# Varying an antibody against a bacterial aldolase

The antibody Fv in this study covered a patch of strands and neighbouring loops on fructose-6-phosphate aldolase from Bacteroidota. Aliphatic and aromatic side chains shared this surface with several lysines and arginines. All structures and binding effects here were computed, not measured, and may be mistaken.

Target sequence, possibly a single domain: MYIIKVKGKAKIPDYIQLRDDNFVLIAYFRADRPLKNLDKYGLEGKEEALQEVINQLPFGKIQALDI

Starting Fv: VH: EVQLVESGGGLVQPGGSLRLSCAASGFTLSDFDTNWVRQAPGKGLEWVGEIYSRSLGGTTHYAESVKGRFTISRDDSKNSLYLQMNSLKTEDTAVYYCARLRVDYFTDDPDLWYESPWGQGTTVTVSS VL: DIVMTQTPLSLSVTPGQPASISCKSSQSLGEDDDGRVLNWVLQKPGQSPQRLIYERSNRDSGVPDRFSGSGSGTDFTLKISRVEAEDVGVYYCMQHLRLTTFGQGTKLEIK

Numbering runs sequentially along each chain rather than by an antibody scheme. Antibody residues are marked heavy or light, and unmarked residues belong to the target. Each mutant was built from, and compared with, the best design so far, called the parent sequence.

## 1. Light Arg98

The first mutant had phenylalanine in place of light Arg98, which lay against target Ile26 and shared a backbone-to-backbone hydrogen bond with Leu25. Its rank was essentially unchanged. Both contacts survived, and light Leu99 reached Val24. A main-chain bond needs no particular side chain, which may explain the tolerance.

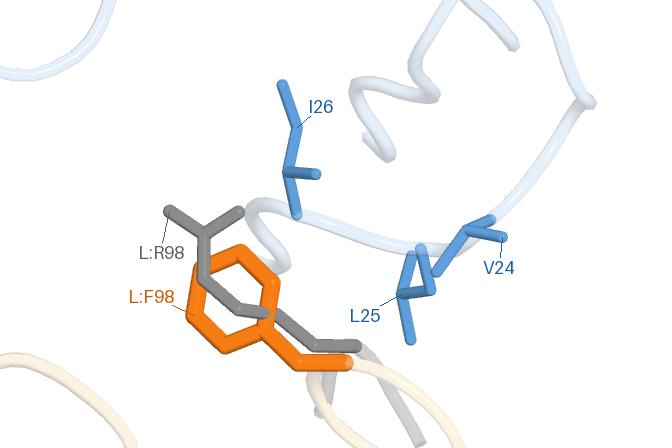
Phenylalanine (orange) in place of light Arg98 (gray), with target Val24, Leu25 and Ile26 (blue). Here and below, any dashes link polar atoms that lie close in one sampled model; the text follows the consensus of the predictions, so the two can differ.

## 2. Heavy Leu56

Isoleucine went in place of heavy Leu56, which rested on Arg19. Predicted affinity held steady. The isoleucine touched Ile62 instead, apparently trading one packing contact for a comparable one.

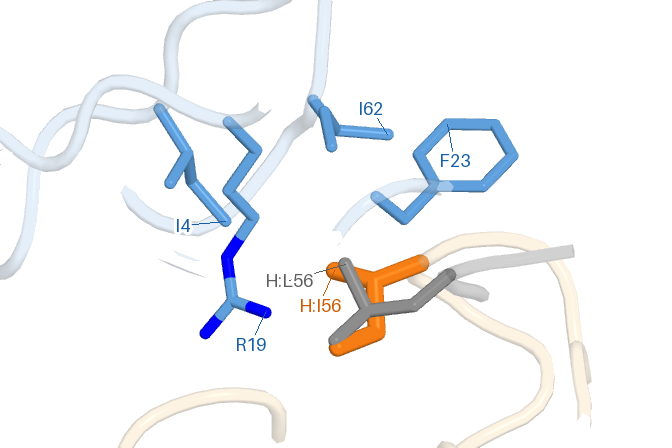
Isoleucine in place of heavy Leu56, with target Arg19 and Ile62.

## 3. Heavy Tyr52

Methionine was tried in place of heavy Tyr52, which contacted Phe23 and Val24. The mutant ranked level with the parent sequence. Methionine kept only Phe23, but heavy Leu56 met Ile62 and light Leu99 covered Val24, perhaps compensating.

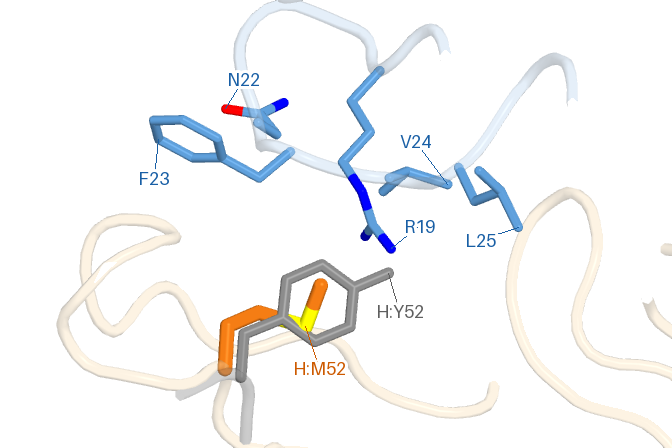
Methionine in place of heavy Tyr52, with target Phe23 and Val24.

## 4. Heavy Tyr52 and light Asn58

Tryptophan in place of heavy Tyr52, beside Phe23 and Val24, was paired with arginine in place of light Asn58, which grazed Ile12. The predicted effect was strongly negative. No reliable pose emerged, so contacts could not explain the drop or assign it to either substitution.

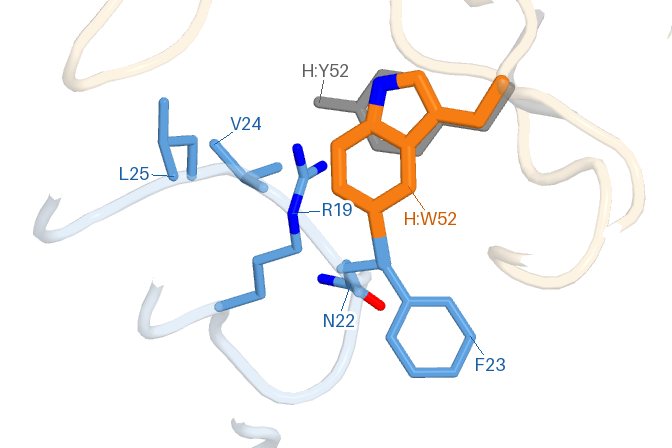
Tryptophan in place of heavy Tyr52, with target Phe23 and Val24.

## 5. Heavy Tyr52 and light Glu55

Arginine in place of the same heavy Tyr52 came with lysine in place of light Glu55, a hydrogen-bond partner of Tyr28. This mutant ranked far lower. Added positive charge may have suited the basic surface poorly, but the pose was uncertain and neither substitution was tested alone.

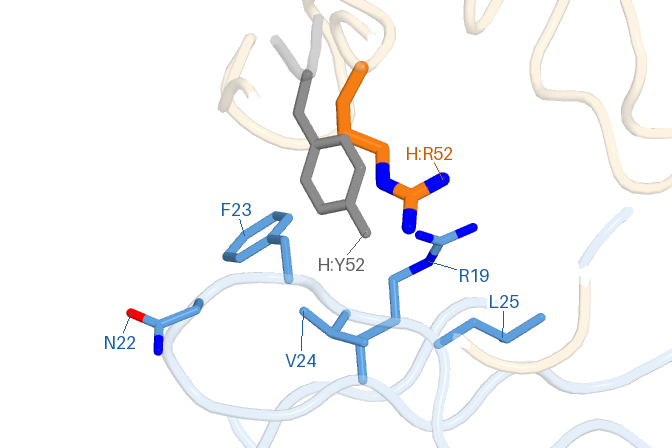
Arginine in place of heavy Tyr52, with target Arg19, Phe23 and Val24.

## 6. Light Arg98

Glutamate in place of light Arg98 reversed the charge beside Leu25 and Ile26. It was expected to reduce affinity. The complex could not be modelled with confidence, leaving the cause open. Since phenylalanine had been tolerated, gaining an acid seemed a likelier problem than losing arginine.

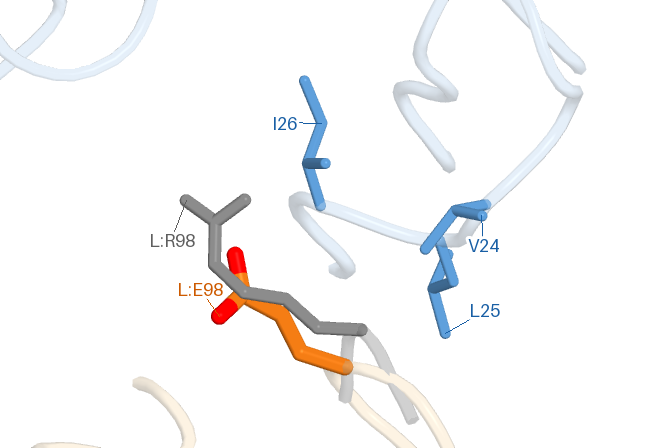
Glutamate in place of light Arg98, overlaid on the parent's pose, with target Leu25 and Ile26.

## 7. Heavy Tyr52 and Phe106

This mutant carried serine in place of heavy Tyr52, the neighbour of Phe23 and Val24, and isoleucine in place of heavy Phe106, which touched Ile4. The predicted effect was neutral, and the starting Fv remained the parent sequence. Isoleucine still reached Ile4, serine made no lasting contact, and heavy Thr59 lost its hydrogen bond to the Asn22 backbone. New packing by heavy Tyr105 on Ile12 and heavy Pro110 on Lys9 may have offset the losses.

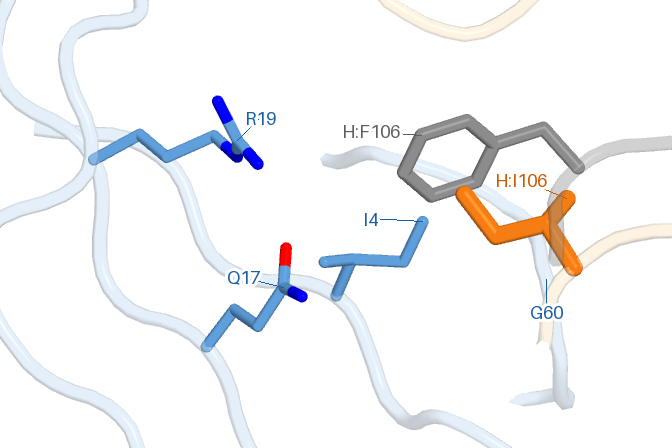
Isoleucine in place of heavy Phe106, with target Ile4 and Gln17.

## 8. Heavy Gly57 and light Arg36

Tryptophan went in place of heavy Gly57, which only brushed Phe23, and proline in place of light Arg36, which leaned on Tyr15 and Tyr28. Together they were predicted to stabilize the complex, and both entered the parent sequence.

Tryptophan lay against Phe23 and Ile62, while proline kept both tyrosine contacts. Light Tyr54 gained Ile12 and light Leu99 took over Val24 from heavy Tyr52, although the heavy Thr59 hydrogen bond disappeared. Burying more hydrophobic surface plausibly helped, but the credit could not be divided.

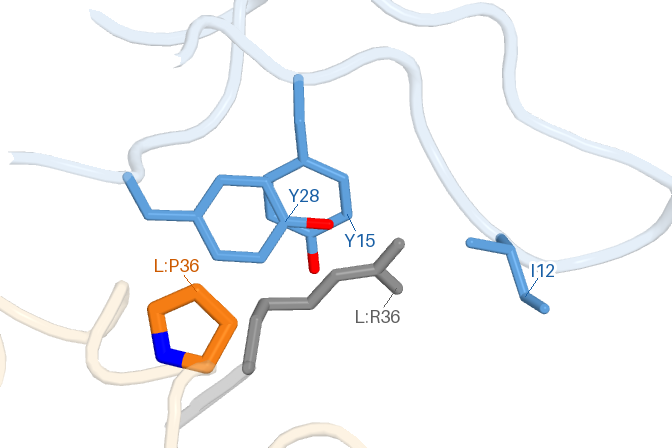
Proline in place of light Arg36, with target Tyr15 and Tyr28.

## 9. Light Asp33

Next came tryptophan in place of light Asp33, originally salt-bridged to target Arg33 but by now scarcely touching it. The ranking hardly moved. The indole settled against that arginine, a contact that seemed to add little, and aspartate was retained.

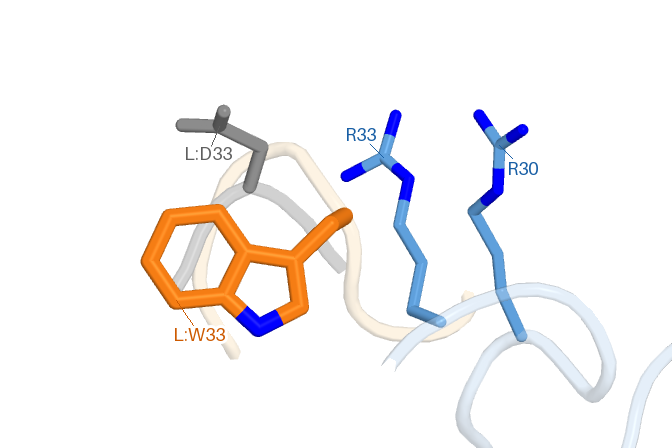
Tryptophan in place of light Asp33, with target Arg30 and Arg33.

## 10. Heavy Trp113

In CDR-H3, arginine was put in place of heavy Trp113, which made only glancing contact with Lys7. The substitution was expected to enhance affinity and was carried forward. Arginine hydrogen-bonded to the Lys7 backbone, and heavy Tyr105 gained Gln17. A long, flexible donor probably suited this loop because it could reach the main chain, even beside a lysine.

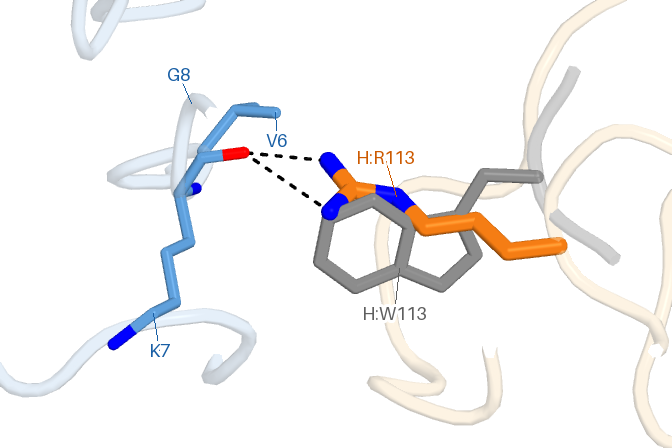
Arginine in place of heavy Trp113, with target Val6, Lys7 and Gly8.

## 11. Light Glu55

Tyrosine in place of light Glu55 altered the CDR-L2 residue hydrogen-bonded to Tyr28. The mutant ranked higher and became the parent sequence. Tyrosine preserved that bond while fitting against Ile12, Tyr15 and Tyr28. Its advantage was likely the combination of a polar hydroxyl and a ring able to cover nonpolar surface. Elsewhere, heavy Leu56 met Arg19 and heavy Tyr105 met Ile4, while light Arg98 left Ile26.

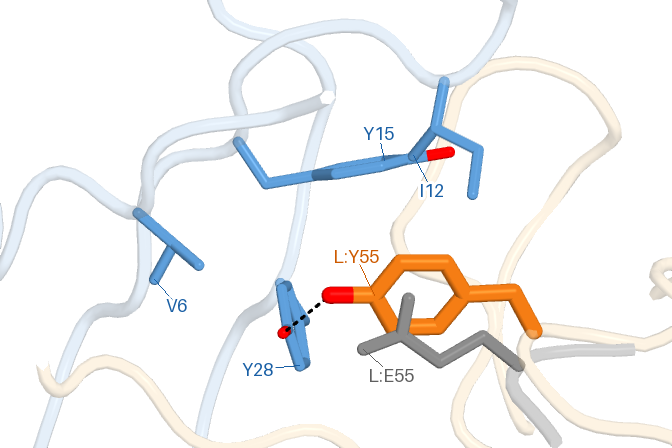
Tyrosine in place of light Glu55, with target Ile12, Tyr15 and Tyr28.

## 12. Heavy Tyr52

Valine was tested in place of heavy Tyr52, now resting on Phe23 alone. It was predicted to destabilize the complex greatly. Valine found no stable partner, and heavy His61 lost its packing against Asn22. Short reach alone was an incomplete explanation, since serine had been tolerated in mutant 7. Valine's branching or the changed parent sequence may have mattered.

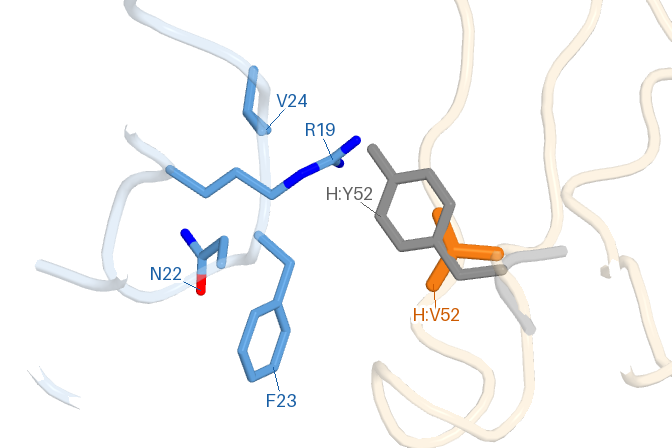
Valine in place of heavy Tyr52, with target Asn22 and Phe23.

## 13. Light Tyr54

Proline went in place of light Tyr54, a framework residue touching Ile12. The rank fell steeply. That contact vanished, and Tyr28 lost its hydrogen bond with light Tyr55 and its packing with light His96. Proline may have distorted the backbone supporting CDR-L2, outweighing a new salt bridge between light Asp32 and target Arg33.

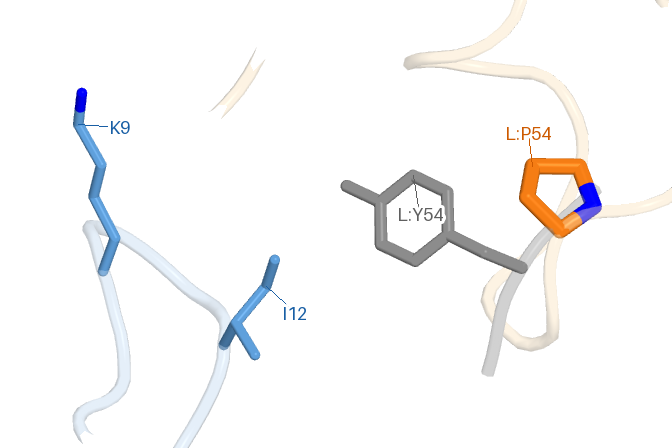
Proline in place of light Tyr54, with target Lys9 and Ile12.

## 14. Heavy Tyr114

This mutant had aspartate in place of heavy Tyr114, which lay against Lys9 and Ile12. A large reduction in affinity was expected. Aspartate formed a salt bridge with Lys9 but gave up Ile12, and light Pro36 and light Tyr55 both left Tyr15. The charge pair apparently could not replace the ring's packing.

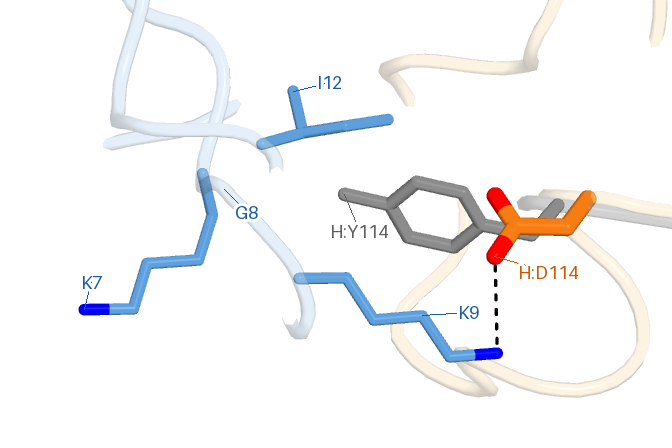
Aspartate in place of heavy Tyr114, with target Lys9 and Ile12.

## 15. Heavy Thr107

Valine was introduced in place of heavy Thr107, which had no persistent target contact. No real change in affinity was predicted. The similarly shaped valine also stayed unengaged, probably explaining the indifference, and threonine was kept.

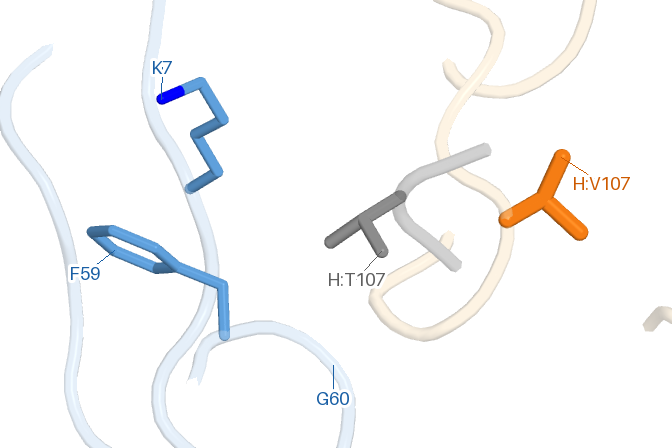
Valine in place of heavy Thr107, with target Lys7, Phe59 and Gly60.

## 16. Light Pro36

Leucine went in place of light Pro36, which at this stage contacted Tyr15. The predicted effect was negative. Leucine reached both Tyr15 and Tyr28, and neighbouring light residues also engaged Tyr28, but the heavy chain lost contacts with Arg19, Ile4 and Ile12. Proline's rigidity may have favored a better overall fit.

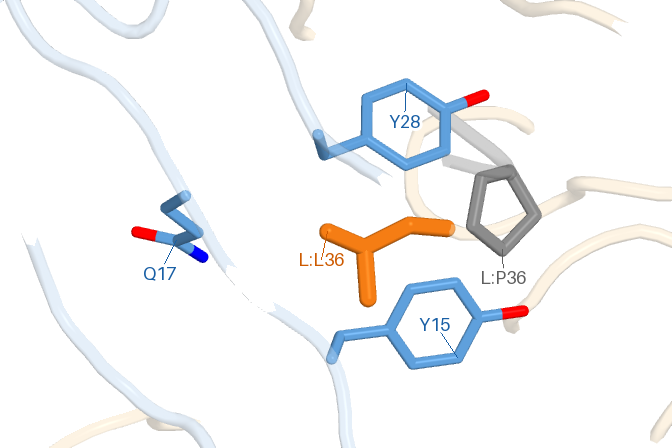
Leucine in place of light Pro36, with target Tyr15 and Tyr28.

## 17. Heavy Arg113

Glutamate was tried in place of heavy Arg113, the hydrogen-bond partner of the Lys7 backbone. This mutant ranked lower. Glutamate held no consistent contact, and heavy Tyr105 slipped off Ile4 and Val6. A carboxylate cannot donate to a backbone carbonyl, supporting the idea that this position benefited from a donor.

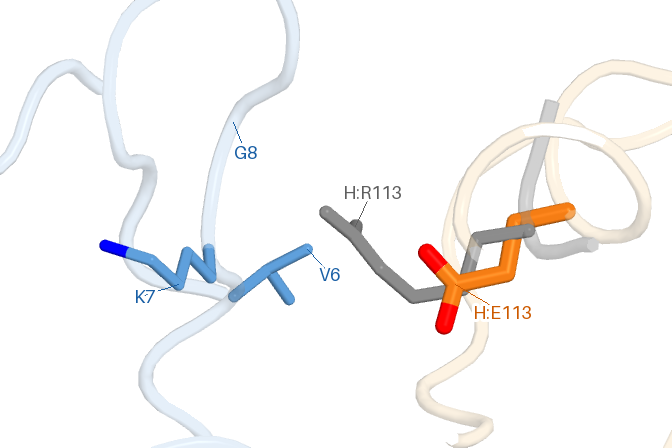
Glutamate in place of heavy Arg113, with target Val6, Lys7 and Gly8.

## 18. Heavy Tyr114

Phenylalanine in place of heavy Tyr114 removed the hydroxyl from the ring beside Lys9 and Ile12. The mutant ranked alongside the parent sequence, which was kept. Both contacts persisted, suggesting, together with the aspartate result, that the ring mattered more than its hydroxyl.

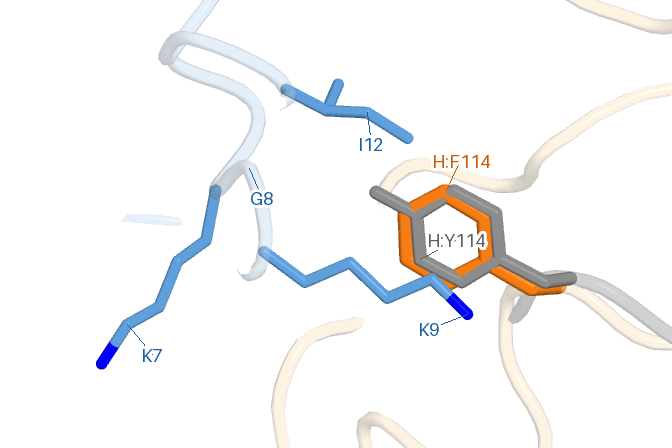
Phenylalanine in place of heavy Tyr114, with target Lys9 and Ile12.

## What the predictions favored

Mutant 11 was the best design overall, ranking far above the start with a confidently predicted interface. It carried heavy Trp57, heavy Arg113, light Pro36 and light Tyr55.

Its sequence: VH: EVQLVESGGGLVQPGGSLRLSCAASGFTLSDFDTNWVRQAPGKGLEWVGEIYSRSLWGTTHYAESVKGRFTISRDDSKNSLYLQMNSLKTEDTAVYYCARLRVDYFTDDPDLRYESPWGQGTTVTVSS VL: DIVMTQTPLSLSVTPGQPASISCKSSQSLGEDDDGPVLNWVLQKPGQSPQRLIYYRSNRDSGVPDRFSGSGSGTDFTLKISRVEAEDVGVYYCMQHLRLTTFGQGTKLEIK

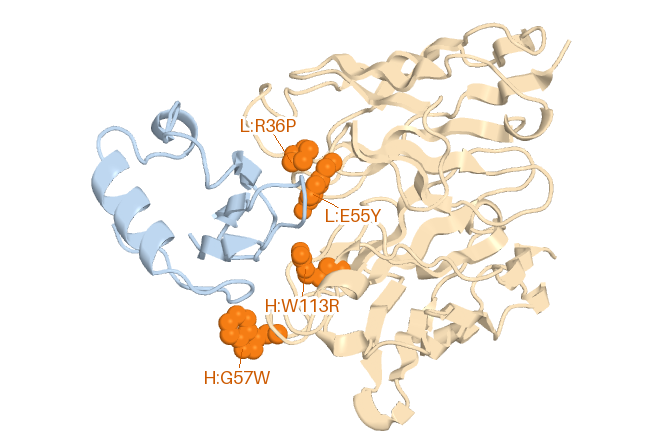
The final complex, with the target pale blue, the antibody pale orange and the side chains changed from the start as orange spheres.

The predictions favored rings over the target's nonpolar surface: light Tyr54 and light Tyr55 across Ile12, Tyr15 and Tyr28, and tyrosine or phenylalanine at heavy 114. Heavy Trp57, over Phe23 and Ile62, was favored jointly with light Pro36, against Tyr15. Heavy Tyr105 covered Ile4 and Val6, and light Leu97 covered Leu25 and Ile26, though neither was varied. Hydrogen bonds to the target's backbone came from heavy His61, the main chain of light 98 and heavy 113, where a long donor was preferred.

Choices to avoid were acids at heavy 113, heavy 114 and light 98, proline at light 54, leucine at light 36 and, in the final background, valine at heavy 52. A new salt bridge or extra local packing brought no predicted gain when it cost established contacts across the interface.